Scientist: The target is a response regulatory domain-containing protein from Rickettsiales.

Target sequence: MPTIDKKKNVILFIDDEKICHTLVELIIPNFTDFKLVGAFDGEGAIELAARYANSLCLVISDVILPDMTGYDIFKTLKQNDKFAKLPFIFQTGLGSQEEELKKNINEGVQILYKPYNQTDLLAAIDKACPKEER

Starting nanobody, numbered sequentially: EVQLVESGGGLVQPGGSLRLSCTTSTSISSLNTVGWYRQAPGKQRELVASILSGGYKNYADSMKGRFTISRDNARNTVFLEMNNLTTEDTAVYYCNADKLITFISAIDYWGQGTQVTVSS

Folding the sequences together gives this model.
Amino acid sequence: MPTIDKKKNVILFIDDEKICHTLVELIIPNFTDFKLVGAFDGEGAIELAARYANSLCLVISDVILPDMTGYDIFKTLKQNDKFAKLPFIFQTGLGSQEEELKKNINEGVQILYKPYNQTDLLAAIDKACPKEER
Amino acid sequence: EVQLVESGGGLVQPGGSLRLSCTTSTSISSLNTVGWYRQAPGKQRELVASILSGGYKNYADSMKGRFTISRDNARNTVFLEMNNLTTEDTAVYYCNADKLITFISAIDYWGQGTQVTVSS
Repeated sequence: MPTIDKKKNVILFIDDEKICHTLVELIIPNFTDFKLVGAFDGEGAIELAARYANSLCLVISDVILPDMTGYDIFKTLKQNDKFAKLPFIFQTGLGSQEEELKKNINEGVQILYKPYNQTDLLAAIDKACPKEER
Repeated sequence: EVQLVESGGGLVQPGGSLRLSCTTSTSISSLNTVGWYRQAPGKQRELVASILSGGYKNYADSMKGRFTISRDNARNTVFLEMNNLTTEDTAVYYCNADKLITFISAIDYWGQGTQVTVSS
């Protein structure tokens, strides 16, 4: 079946710290063909997800944000059929709990443990949004 | 263990209003999300509205402007005010709450449901 919409090229990055946005903005646009949009809290993230609903291919979210959790964002978006298959990457510093966390993770969810490097970030993105689907 | 008890359902004419209540057996502040789902005959259960512990309110697109969710923490009660009802709003309405287990998973609790019937 032919892929009609080739504009699934937007990554939503959610982090309450400006320096994290600056770092990711140096990596993703320079090493991929993705467009990066950033949110600093959960309400902003939900608004941007709705705005870019037809082009959004991936959400990368902190687990703790000023107004809600990354899980709150995930649950809220997944209640909308437009986002049913939208992959999520959660970034967290909780590295020693990986086995327990994976037991309760829905399909299409990855965990990226901080600190991560450019190679780890780009690999996670490629796994979530393979080039053949863009 | 969290128990949820709904009330306020019933029969109403088109254009009418109802207020649903959900009382929780534990403090609402100990829950991550409390809200309302509904299921009409032959359809899948769908979100109506929810409210997070921090106060953020989420509404399904089709309910915006007609339905209002609110809470009274002192009475451990979440309300759904439904206005301008139509026959398409006829369904069993369920209270739902969740409580986080990890930062990416939660346990859901469900009430038994209350019937809302919109008929002339």

Colleague: All structures and outcomes here are computed, from an assessment of the predicted interface, rather than measured.

Scientist: What does Phe103→Ala do? That CDR3 ring rests against the target's Val63, Thr92, Leu94 and Leu101.

Colleague: The modelled interface improves, and this becomes the parent sequence. Alanine only grazes the target's Val63, Tyr71 and Leu101, and the binder's Ile104 loses contact with Leu101. The contacts don't explain the gain, though the ring may have been an awkward fit.

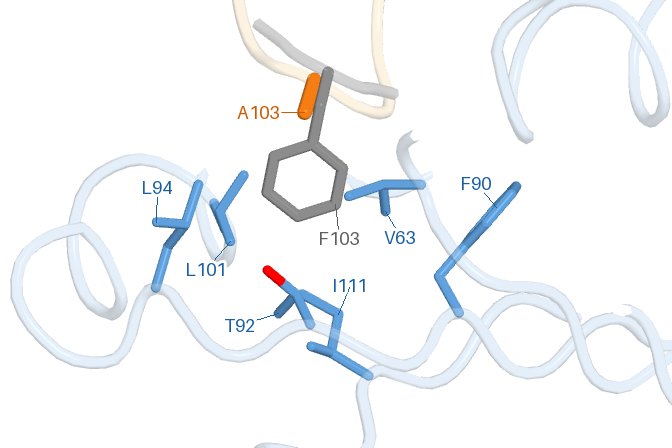
Phe103→Ala near the target's Val63, Leu94 and Leu101, with the old side chain gray, the new one orange and target residues blue. The close-ups each come from a single predicted structure, whose polar contacts are dashed; the text goes by what most predictions agree on, which may be fewer bonds.

Scientist: Next door, Ile104 lies against the target's Phe90 and Ile111. What about Ile104→Tyr?

Colleague: The modelled interface deteriorates sharply, with no reliable placement of the binder. This greasy patch probably lacks room for a ring and its polar hydroxyl.

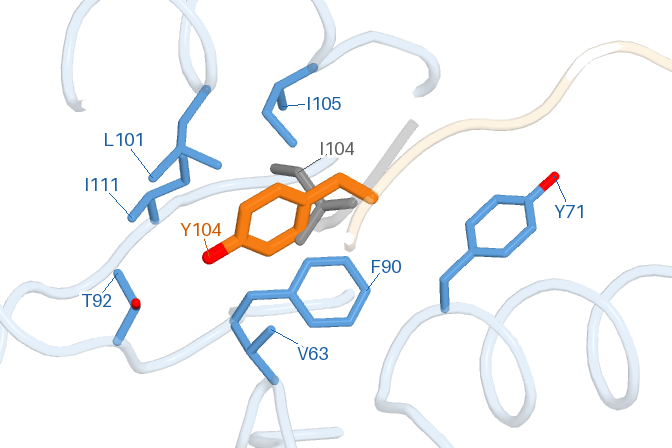
Ile104→Tyr with the target's Val63, Phe90 and Ile111.

Scientist: And Leu52→Val + Leu100→Lys + Ser105→Val? CDR2's Leu52 meets the target's Met68 and Asp72, while in CDR3 Leu100 meets Tyr71 and Ser105 meets Asn104.

Colleague: Together they cause a large deterioration and leave the pose uncertain. A charge replacing leucine against Tyr71 could be costly, but no mutation is isolated.

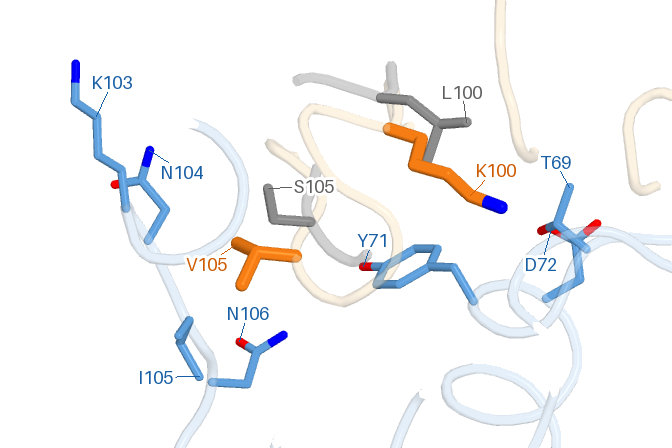
Ser105→Val and Leu100→Lys overlaid on the parent's pose, near the target's Tyr71 and Asn104.

Scientist: Asp108 in CDR3 forms a salt bridge with the target's Lys75. How does Asp108→Glu fare?

Colleague: The modelled interface is essentially unchanged, so the parent keeps aspartate. Glutamate makes the same bridge, suggesting that the flexible lysine accommodates either length.

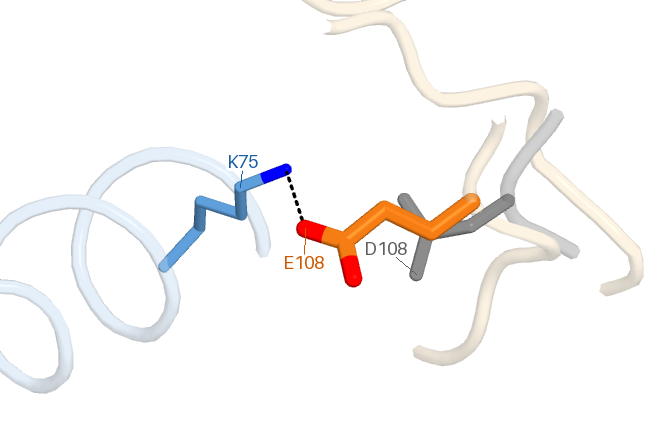
Asp108→Glu beside the target's Lys75.

Scientist: Take Ser50→His + Leu100→Ile + Ile104→Val. CDR2's Ser50 brushes the target's Gln79, Leu100 leans on Tyr71, and Ile104 on Phe90 and Ile111.

Colleague: The modelled interface deteriorates badly, and no dependable pose emerges. Both CDR3 mutations stay hydrophobic but change shape, which may loosen the fit. Histidine's bulk could equally be responsible.

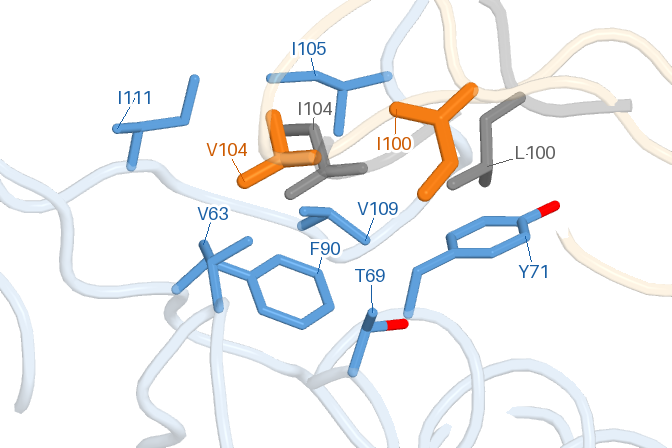
Ile104→Val and Leu100→Ile with the target's Tyr71, Phe90 and Ile111.

Scientist: CDR3's Ala106 also touches the target's Tyr71. What happens with Ala106→Met?

Colleague: There is a steep deterioration, and the model cannot settle on a pose. Where a methyl group already reaches the ring, methionine is probably too long.

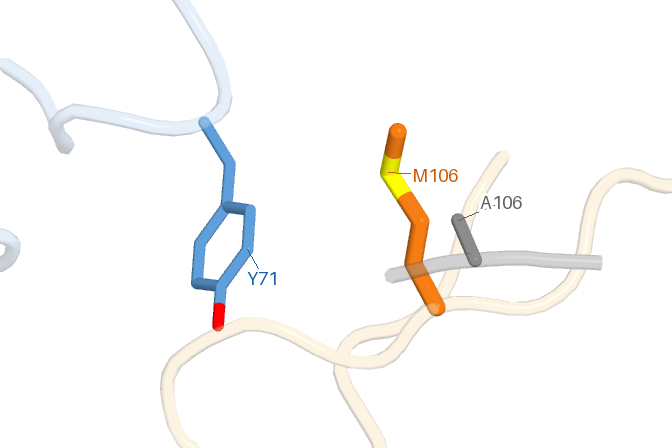
Ala106→Met beside the target's Tyr71.

Scientist: What about Leu100→Trp, replacing the leucine against that same tyrosine?

Colleague: The modelled interface deteriorates greatly, leaving the docking unresolved. Aromatic rings can stack, but tryptophan may be too broad for this space.

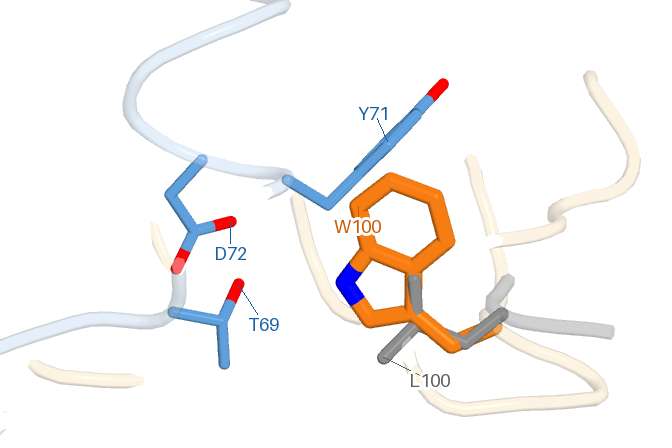
Leu100→Trp overlaid on the parent's pose, near the target's Thr69, Tyr71 and Asp72.

Scientist: In CDR1, Thr33 only skims the target's Asp72 and Lys75. And Thr33→Tyr?

Colleague: That brings a severe deterioration, without a trustworthy pose. Light contact need not mean spare room, and tyrosine may crowd the target's helix.

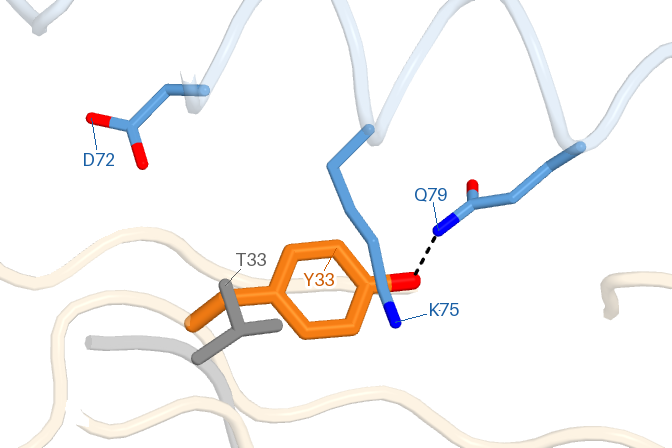
Thr33→Tyr with the target's Asp72, Lys75 and Gln79.

Scientist: How does Asp108→Tyr compare, at the salt bridge to the target's Lys75?

Colleague: The modelled interface deteriorates heavily, and the binder's position becomes doubtful. Since glutamate is tolerated, the lost negative charge is a likely cause, perhaps along with the added bulk.

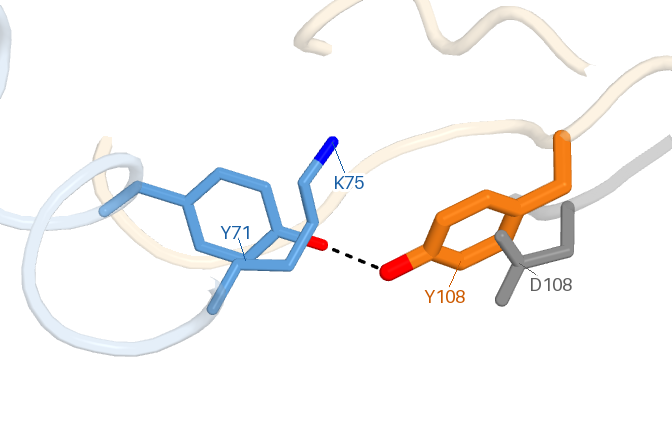
Asp108→Tyr near the target's Tyr71 and Lys75.

Scientist: Consider Leu52→Tyr + Ile101→Val + Ser105→Thr. Leu52 contacts the target's Met68 and Asp72. Ser105 rests on the target's Asn104, which CDR3's Ile101 just reaches.

Colleague: The deterioration is large, and the predicted arrangement is unreliable. A new hydroxyl at 52 or branching at 105 might fit poorly, but their effects can't be separated.

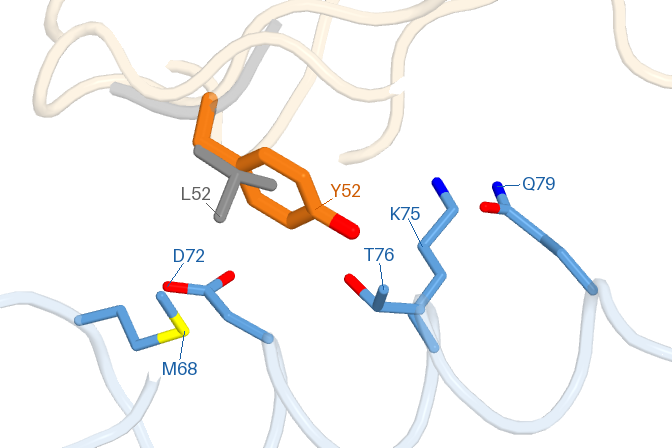
Leu52→Tyr overlaid on the parent's pose, near the target's Met68, Asp72 and Thr76.

Scientist: What of Thr102→Met + Ala103→Leu + Ser105→Asn, all in CDR3? Thr102 touches the target's Leu101, Ala103 grazes Val63, Tyr71 and Leu101, and Ser105 meets Asn104.

Colleague: The modelled interface deteriorates drastically, with no clear docking. All three side chains grow, so the loop may be crowded, though this variant can't show where.

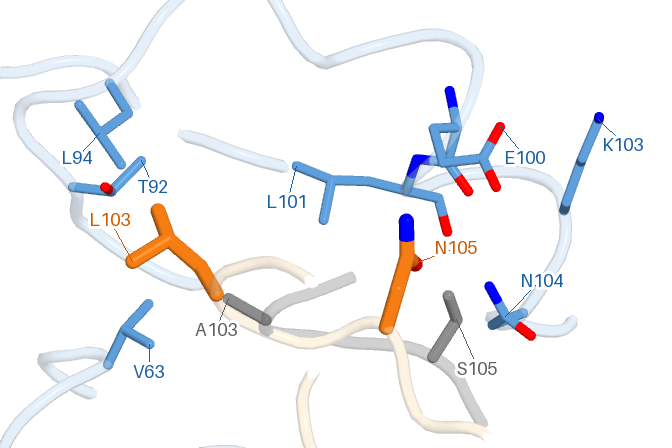
Ala103→Leu and Ser105→Asn with the target's Val63, Leu101 and Asn104.

Scientist: And Asn96→Asp + Ile101→Tyr + Ser105→Asp? Asn96, at the base of CDR3, brushes the target's Lys75. Ile101 lightly meets the target's Asn104, and Ser105 sits against it.

Colleague: A major deterioration follows, and the pose is undetermined. Extra acids could be costly if shielded from water without partners, or the tyrosine could be at fault.

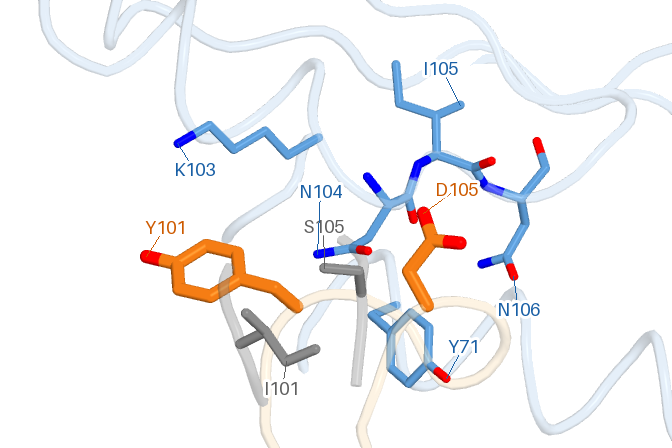
Ile101→Tyr and Ser105→Asp overlaid on the parent's pose, near the target's Lys103, Asn104 and Asn106.

Scientist: CDR1's Asn32 hydrogen-bonds to the target's Asp72. What does Asn32→Arg do?

Colleague: It makes the modelled interface deteriorate sharply, with no convincing pose. Arginine complements aspartate in charge, but may overshoot it and approach the target's positive Lys75.

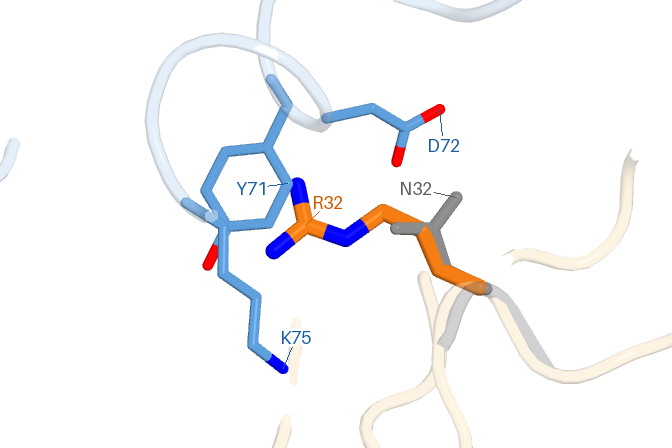
Asn32→Arg overlaid on the parent's pose, near the target's Tyr71, Asp72 and Lys75.

Scientist: How about Asn32→Asp + Thr33→Ile + Ile104→Leu? Asn32 bonds to the target's Asp72, Thr33 skims Asp72 and Lys75, and Ile104 contacts Phe90 and Ile111.

Colleague: The modelled interface deteriorates severely, and the placement can't be trusted. Repulsion between the new aspartate and Asp72 is plausible, although either other mutation may contribute.

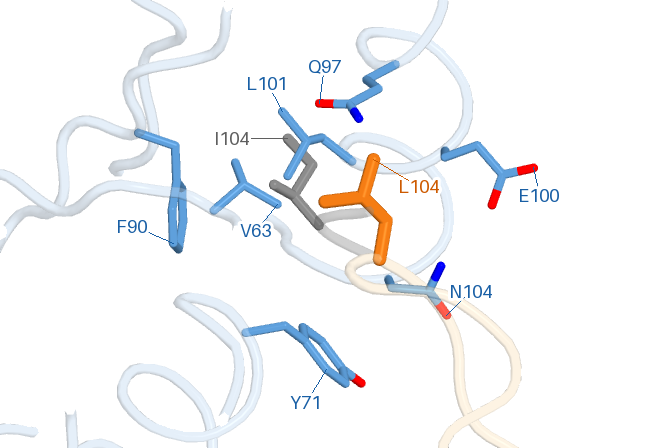
Ile104→Leu with the target's Val63, Phe90 and Leu101.

Scientist: What about Ser105→Asn alone, where serine rests on the target's Asn104?

Colleague: The modelled interface improves greatly, making this the parent sequence. Asparagine keeps that contact and hydrogen-bonds to the target's Asn104 backbone and to Asn106. Its longer, neutral amide seems well matched to this polar loop.

Elsewhere, the binder's Thr33 settles against Lys75, Ser50 bonds to Gln79 and Asp98 to Tyr71, while Thr102 leaves the target's Leu101. The earlier loss with this asparagine therefore probably involves Thr102→Met, Ala103→Leu or both.

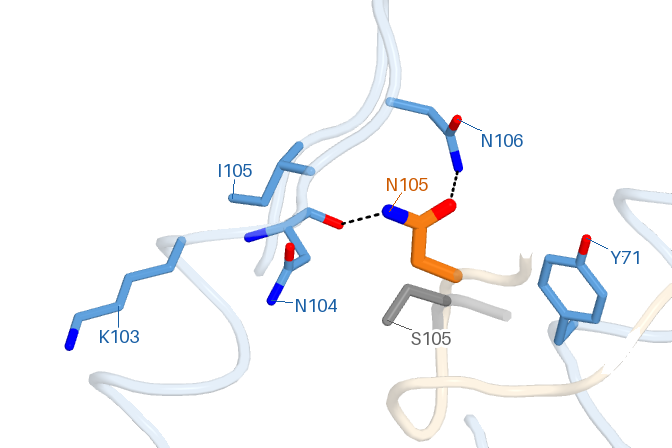
Ser105→Asn with the target's Lys103, Asn104 and Asn106.

Scientist: And Leu52→Phe + Gly54→Asn + Thr102→Ser? Leu52 lies on the target's Met68 and Asp72, CDR2's Gly54 has no steady contact, and Thr102 now meets the target's Glu100 and Asn104.

Colleague: The modelled interface improves, and all three are kept. Phe52 lies along the target's Asp72, Lys75 and Thr76, Asn54 hydrogen-bonds to the backbone of Asp67, and Ser102 only brushes Glu100 and Leu101. The binder's Tyr56 trades Glu43 for Thr76. Broader helix coverage and the added bond may both help, but neither is isolated. The earlier loss involving tyrosine at 52 evidently doesn't rule out a ring there.

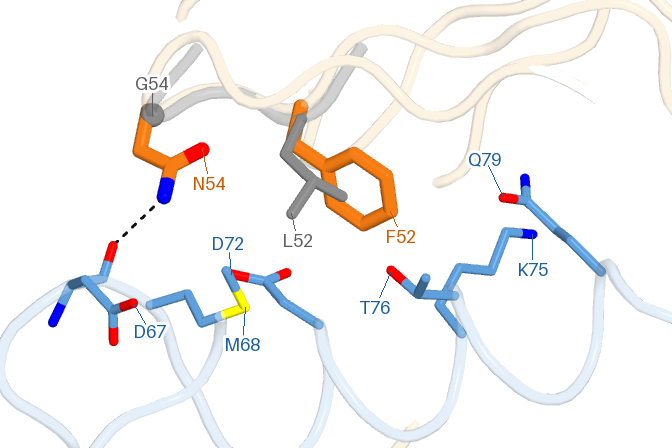
Leu52→Phe and Gly54→Asn with the target's Asp67, Asp72, Lys75 and Thr76.

Scientist: Which design is best overall?

Colleague: This one, which carries Leu52→Phe + Gly54→Asn + Thr102→Ser + Phe103→Ala + Ser105→Asn. Its interface is confidently predicted and much improved over the start.

Final sequence: EVQLVESGGGLVQPGGSLRLSCTTSTSISSLNTVGWYRQAPGKQRELVASIFSNGYKNYADSMKGRFTISRDNARNTVFLEMNNLTTEDTAVYYCNADKLISAINAIDYWGQGTQVTVSS

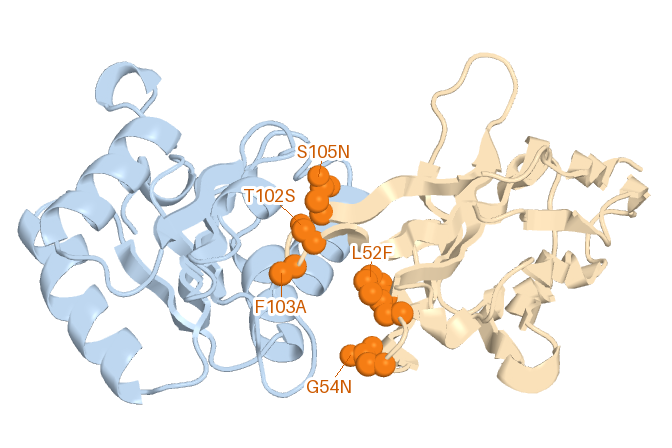
The final complex, with the target pale blue, the binder pale orange and side chains that differ from the start as orange spheres.

Scientist: So what does this target want from a binder?

Colleague: The predictions favor a close, largely polar fit along the target's helix from Tyr71 to Gln79. The binder's Asn32 bonds to Asp72, and Asp98 and an acid at 108 pair with Lys75. Tyr37, Ser50 and Asn58 bond to Gln79, with Leu47 alongside. Phe52 and Tyr56 add aromatic cover, and Asn54 reaches the nearby backbone, although 52 and 54 improve only as part of a group.

In CDR3, they favor modest hydrophobic side chains: Leu100 and Ala106 against the target's Tyr71, and Ile104 against its Phe90, Leu101 and Ile111. Alanine is preferred to phenylalanine at 103, and asparagine at 105 gives the clearest single gain, bonding to the target's polar loop.

They disfavor bulky replacements at binder positions 32, 33, 100, 104 and 106, and trading the acid at 108 for a neutral ring.